The binder covers a patch of S-adenosylmethionine decarboxylase proenzyme formed by two helical stretches and their neighbouring loops, where nonpolar side chains lie among several acidic ones. The binder is a helical miniprotein of 85 residues that meets this surface mainly through its second and third helices. Every structure and binding outcome described here comes from computational prediction, and none is measured.

Target sequence: MEYSTFGRHVAVDTWGVEFELLNDAQFLEAQLVEAAEACGATVMSVQSKQFEPQGATVLVLLSESHLSIHTYPERGFAAIDCYTCGETVDPQLAIDYLVSVLKPKKTYAKKLIRGLGELQVESPKCKLAELV

Starting binder: GSLYSKRLNVDLFVELFVANGFVKEENRELSRRHAVAQDKKQTGYLTLAQLLKLARIFFVQNDLSEERFEKALAFAEYLLRKYGQ

Co-folded model of the target and the binder:
């Protein structure tokens, strides 16, 4: 039996998210755990930080790698990424769950296929390919 | 008990939730992928706990009202009793 180095890594920028959601580290922690479980991942540990005057970071360690969020409530912005090793757990499902929770006005995403040599980038679903 | 030991077919659960308005048509495939993700051993069947978790996932993703969510939970239990194995 061989171990695959294959993994999927989704990074998504969310804009137009309500301030109160992004400035609540406890809420975000709970939602990232729910998102991880919704994609079938196994949560091992969580670290979160509520910043002053605002903003939050949550890092979730998964058996399959990680899920994280960094927020800028004053700009309605959050950067989210999910990386899972193997073919069983699809990180896009965790991202889709969080998008449903945060209800952003716009999203921009890139998906990397990892572990097969040169990184492969899949097409984004957002309206804008990138910011200037 | 018997309900706790029963299992419900993944595809049947998703299709009946779509048919009864608990999952929007445009979310059918996404909901199916979430249901499959809960079936980690790929048995094709879901336990009561998994069905209730999926009802919560669908509640969030389909913007169900609290009233519809309560009906979705009851419907999941009903489906397991009626069609579970």
């Amino acid at each position: 039996m061989e171990y695959s180095t294959f993994g999927r890594h989704v990074a998504v920028d969310t804009w137009g998210v309500e301030f109160e959601l992004l400035n609540d580290a406890q809420f975000l922690e709970a939602q990232l755990v729910e998102a991880a479980e919704a994609c079938g991942a196994t949560v091992m540990s969580v670290q979160s930080k509520q910043f002053e005057p605002q903003g939050a970071t949550v890092l979730v360690l998964l058996s399959e790698s990680h899920l994280s969020i960094h927020t800028y409530p004053e700009r309605g912005f959050a950067a989210i990424d999910c990386y899972t090793c193997g073919e069983t757990v699809d990180p896009q499902l965790a991202i889709d769950y969080l998008v449903s929770v945060l209800k952003p006005k716009k999203t921009y995403a890139k998906k990397l296929i990892r572990g097969l040599g040169e990184l492969q980038v899949e097409s984004p679903k957002c309206k804008l390919a990138e910011l200037v | 008990g018997s309900l706790y030991s029963k299992r419900l077919n993944v595809d049947l659960f998703v299709e009946l939730f779509v048919a009864n308005g608990f999952v929007k048509e445009e979310n059918r495939e996404l909901s199916r992928r979430h249901a499959v993700a809960q079936d980690k051993k790929q048995t094709g069947y879901l336990t009561l706990a998994q069905l209730l978790k999926l009802a919560r996932i669908f509640f969030v993703q389909n913007d169900l009202s609290e009233e519809r969510f309560e009906k979705a939970l009851a419907f999941a239990e009903y489906l397991l009793r009626k069609y579970g194995q």

## Step 1: H34Y

In the starting binder, His34 of helix 2 rests against target Ala38 and Leu93 and hydrogen-bonds to the Ala38 backbone. With tyrosine here, predicted affinity is higher, and the variant becomes the current lead.

Tyr34 keeps the packing but bonds to the backbone of target Leu93 and Tyr97, probably thanks to its longer reach. Elsewhere, binder Gln61 gains a hydrogen bond to target Ser100, while binder Leu30 leaves target Asp96.

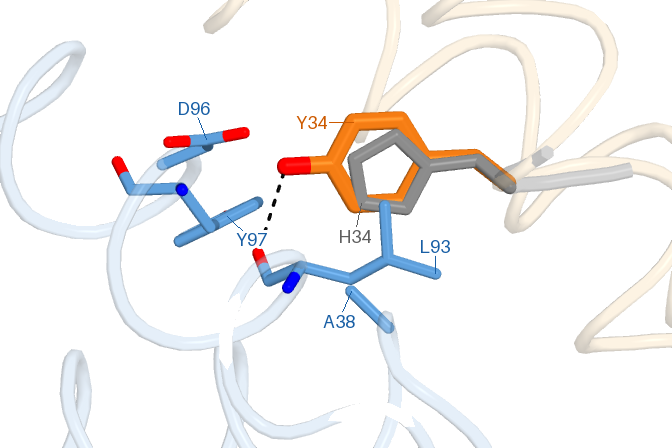
H34Y, with the old side chain gray, the new one orange, and target Ala38, Leu93, Asp96 and Tyr97 blue. The close-ups each come from a single predicted structure, whose polar contacts are dashed; a bond that most other predictions lack is treated as absent in the text.

## Step 2: Y34W and K53Y

The new Tyr34 becomes tryptophan, and Lys53 of binder helix 3, which forms a salt bridge with target Glu37, becomes tyrosine. The pair ranks far worse than the current lead. No reliable bound structure emerges, so crowding by the larger ring and loss of the charge pair both remain possible causes.

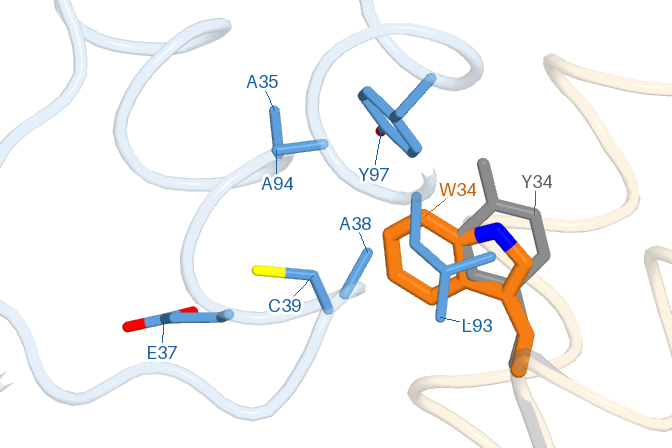
Y34W overlaid on the earlier pose, among target Ala38, Leu93 and Tyr97.

## Step 3: R33I and A37Y

Isoleucine replaces binder Arg33, which pairs with target Asp90 and lies against Leu93. Tyrosine replaces Ala37, also in helix 2, which touches target Cys39. Predicted affinity is far lower, and the binder's placement becomes uncertain. The missing charge, a bulky ring where a methyl group fitted, or both could be responsible.

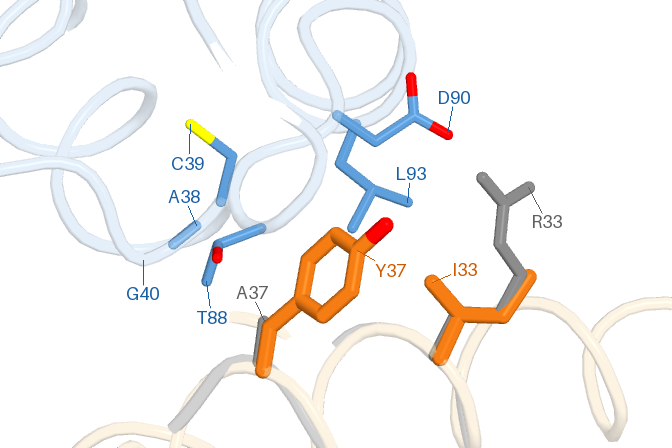
R33I and A37Y laid onto the earlier pose, near target Cys39, Asp90 and Leu93.

## Step 4: K53R

Binder Lys53, the partner of target Glu37, changes to arginine. The variant ranks about the same, so lysine stays. Arg53 makes the same salt bridge, which suggests that either positive side chain can serve this glutamate.

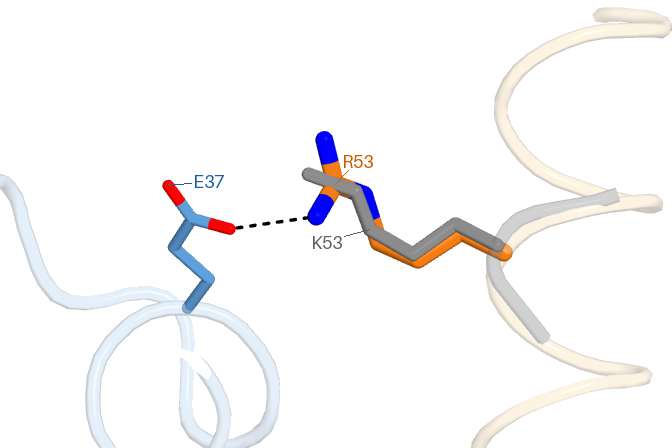
K53R beside target Glu37.

## Step 5: K53N and I57S

In helix 3, asparagine replaces the salt-bridging Lys53, and serine replaces Ile57, which nestles against target Ala38 and Tyr97. This design underperforms in silico by a wide margin and has no dependable pose. Short, neutral polar residues probably supply neither the charge pairing nor the nonpolar cover, though the two losses cannot be separated.

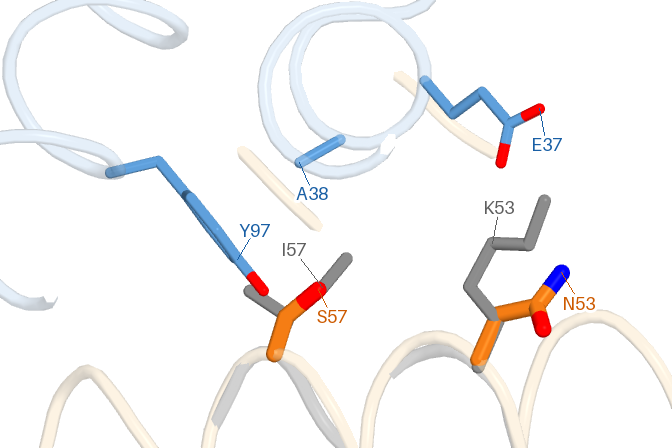
K53N and I57S superimposed on the earlier pose, with target Glu37, Ala38 and Tyr97.

## Step 6: A19K

Ala19 in binder helix 1, which has no persistent contact with the target, becomes lysine. Predicted affinity is essentially unchanged, and the change is not kept. Lys19 finds no partner either, presumably because it lies too far from the target's acidic residues.

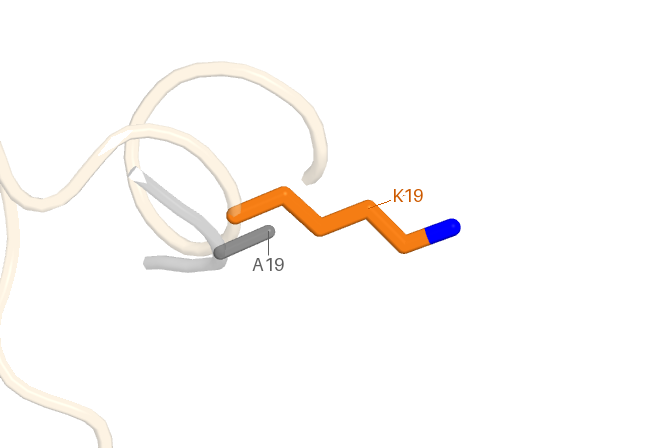
A19K, with no target residue near enough to draw.

## Step 7: R33I

Isoleucine now replaces binder Arg33, the neighbour of target Asp90 and Leu93, as a single change. The design is predicted to bind far worse. Ile33 still touches Leu93, but the salt bridge is gone, pointing to the charge pair as arginine's main contribution. This change alone could account for step 3, leaving the effect of A37Y unknown.

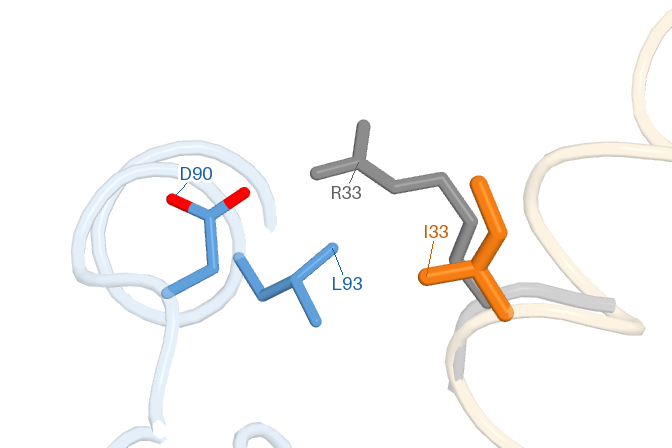
R33I next to target Asp90 and Leu93.

## Step 8: K82E

This change reverses the charge of Lys82 in binder helix 4, a residue with no lasting target contact. The result ranks level with the current lead, which is retained. Glu82 also stays clear of the target, the likely reason its charge matters little.

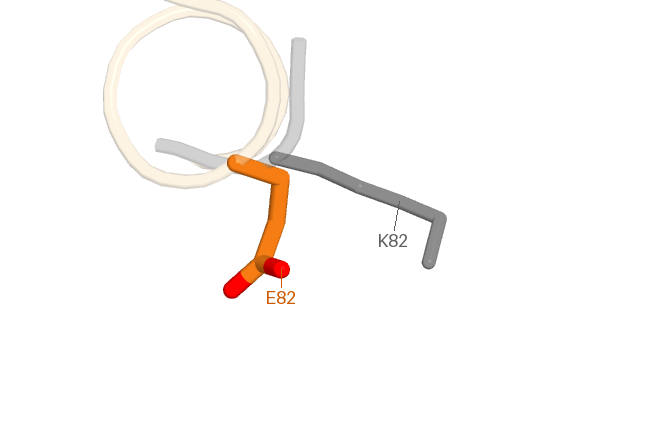
K82E, with no target residue within drawing range.

## Step 9: Y34R and A37R

Arginines replace binder Tyr34, which contacts target Ala38, Leu93 and Tyr97, and binder Ala37, which sits against target Cys39. Predicted affinity is much lower, and no trustworthy complex is obtained. Long, charged side chains may be hard to accommodate on this largely nonpolar stretch, but neither change can be blamed individually.

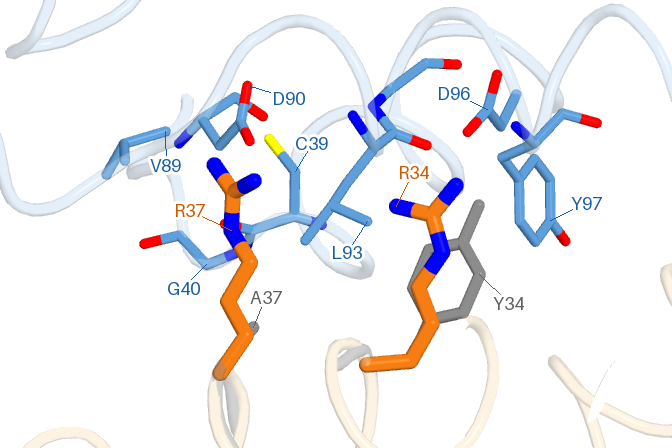
Y34R and A37R placed on the earlier pose, around target Cys39, Leu93 and Tyr97.

## Step 10: R33A and I57A

Binder Arg33, paired with target Asp90, and binder Ile57, seated on target Ala38 and Tyr97, are both trimmed to alanine. The variant ranks far worse, with its binding mode unresolved. Given step 7, losing the arginine may be enough, so the cost of I57A remains open.

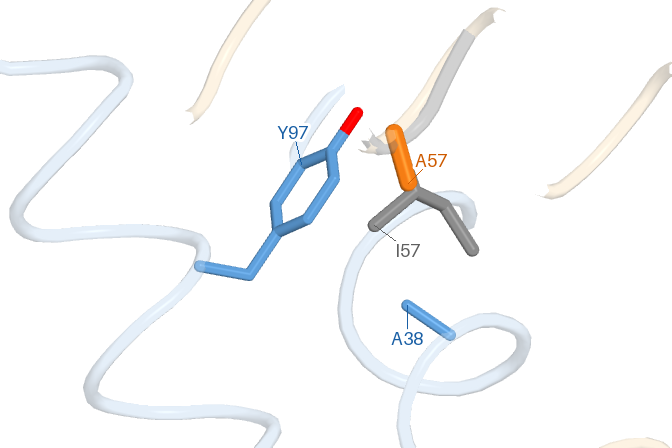
I57A overlaid on the earlier pose, facing target Ala38 and Tyr97.

## Step 11: Y34D and Q38N

Aspartate replaces binder Tyr34, whose ring lies on target Ala38 and Leu93. Asparagine replaces binder Gln38, which hydrogen-bonds to the backbone of target Glu37 and Ala38. Together they are predicted to bind much worse, and the binder cannot be placed with confidence. Plausibly, aspartate sacrifices ring packing while bringing negative charge to an acidic surface, and the shorter amide may add to the cost.

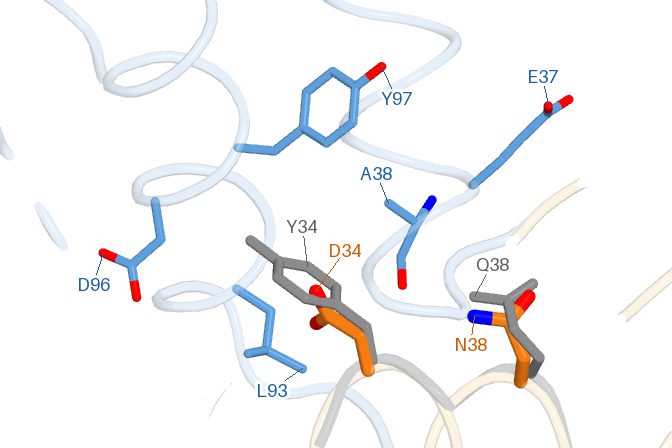
Y34D and Q38N laid onto the earlier pose, with target Glu37, Ala38, Leu93 and Tyr97.

## Step 12: Y34H and Q61M

Binder Tyr34, bonded to the backbone of target Leu93 and Tyr97, reverts to histidine. Gln61 in helix 3, bonded to target Ser100, becomes methionine. The combination underperforms the current lead in silico.

His34 retains the packing and the Leu93 bond but not the bond to Tyr97. Met61 leans on target Asp96 and Tyr97, and binder Leu30 returns to Asp96. A penalty for losing tyrosine would agree with step 1, although methionine's share is unknown.

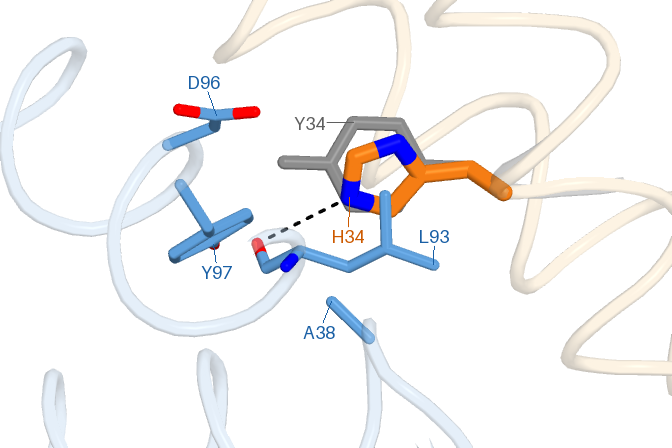
Y34H among target Ala38, Leu93, Asp96 and Tyr97.

## Step 13: Q38N

Binder Gln38, which reaches from helix 2 to the backbone of target Glu37 and Ala38, is shortened to asparagine on its own. Predicted affinity is lower. Asn38 bonds only to Ala38, and binder Lys53 trades its salt bridge with Glu37 for a hydrogen bond to that residue's backbone. Since the amide group is conserved, glutamine's extra length appears to matter.

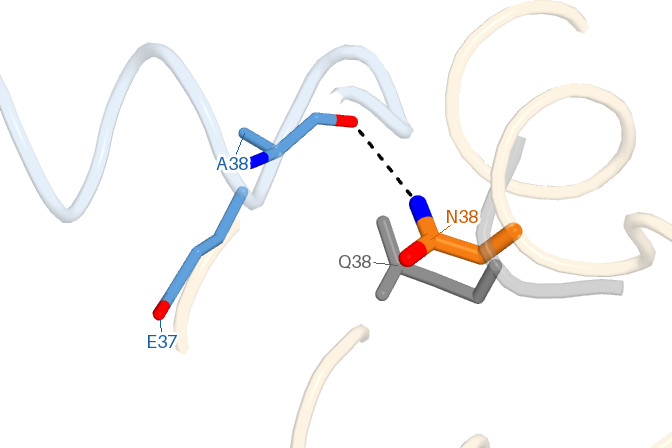
Q38N beside target Glu37 and Ala38.

## Step 14: E29D and Q61V

Glu29 in binder helix 2, which has no stable target contact, becomes aspartate, while binder Gln61, the partner of target Ser100, becomes valine. This design outperforms the current lead in silico and replaces it, carrying both changes forward alongside Tyr34.

Asp29 remains out of contact. The backbone of Val61 hydrogen-bonds to target Lys127, and binder Lys53 gains a salt bridge with target Glu34. Neither new contact uses a changed side chain, so a small shift in seating may be the cause, and the credit belongs to the pair.

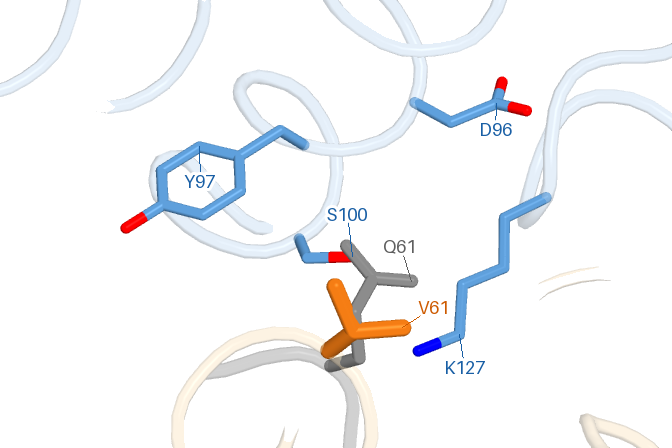
Q61V with target Asp96, Tyr97, Ser100 and Lys127.

## Step 15: I57V

Binder Ile57, resting on target Ala38 and Tyr97, loses one carbon to become valine. The variant is predicted to bind about as well, and isoleucine stays. Val57 touches the same residues, so a slightly smaller branched nonpolar group seems sufficient.

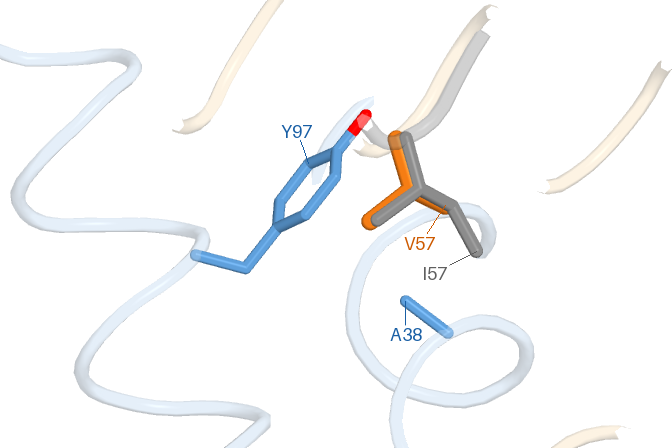
I57V against target Ala38 and Tyr97.

## Step 16: E70Q and K82E

In binder helix 4, Glu70 becomes glutamine and Lys82 becomes glutamate; neither original residue steadily touches the target. The ranking hardly moves, and the current lead stands. The replacements also lie outside the interface, which probably explains their lack of effect.

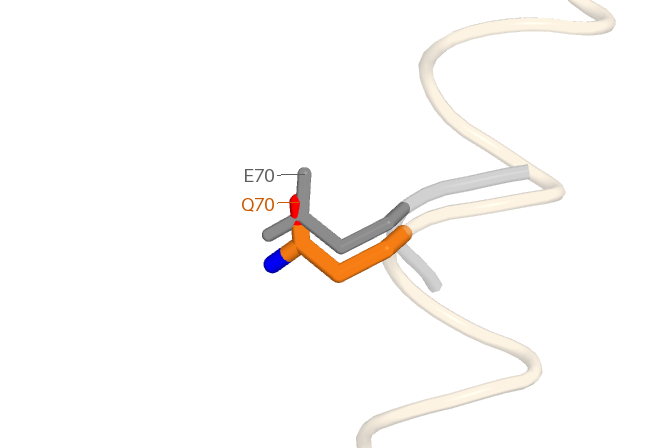
E70Q, with no target residue close enough to show.

## Step 17: K53Y and V61H

Tyrosine replaces binder Lys53, now paired with target Glu34 and Glu37, and histidine replaces binder Val61, whose backbone bonds to target Lys127. Predicted affinity is far lower, with no credible bound arrangement. Losing the positive charge would fit steps 2 and 5, but histidine may also disturb the fit.

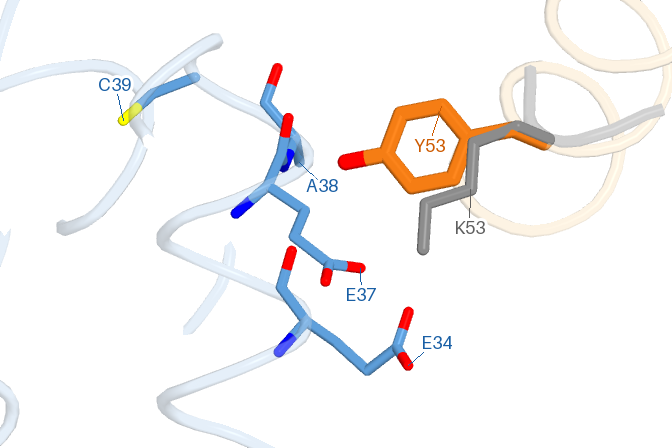
K53Y superimposed on the earlier pose, near target Glu34 and Glu37.

## The resulting design

The best design overall comes from step 14. It carries E29D, H34Y and Q61V, ranks far better than the starting binder, and has a confidently predicted interface.

Final binder: GSLYSKRLNVDLFVELFVANGFVKEENRDLSRRYAVAQDKKQTGYLTLAQLLKLARIFFVVNDLSEERFEKALAFAEYLLRKYGQ

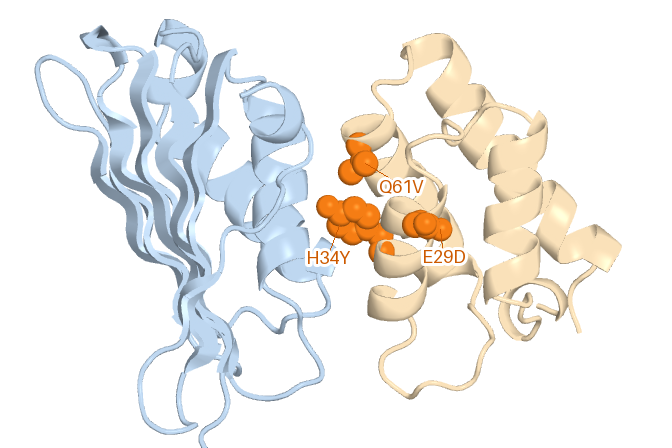
The final complex, with the target pale blue, the binder pale orange, and side chains that differ from the start as orange spheres.

## What this target wants

On binder helix 2, the predictions favor arginine at 33 to pair with target Asp90, tyrosine at 34 to combine packing with backbone hydrogen bonds, and glutamine at 38 to reach the backbone of target Glu37 and Ala38. Single changes support each choice. Binder Ala37 fits against target Cys39; larger residues there rank poorly, though they appear only alongside other changes.

On helix 3, the predictions favor a positive residue at 53 facing the target's glutamates, and isoleucine or valine at 57 over target Ala38 and Tyr97. Evidence against other residues at these positions comes only from paired changes, as does the support for Val61 with Asp29. The final model also pairs binder Arg56 with target Glu34 and binder Asp63 with target Lys103, sets binder Val60 on target Tyr97, and links binder Lys40 to target Gly40 and Thr42.

The predictions argue against removing the positive charge at binder position 33 or 53, shortening Gln38, replacing Tyr34, or reducing position 57 to alanine or serine. The charge changes tried away from the interface, in helices 1 and 4, bring no predicted benefit.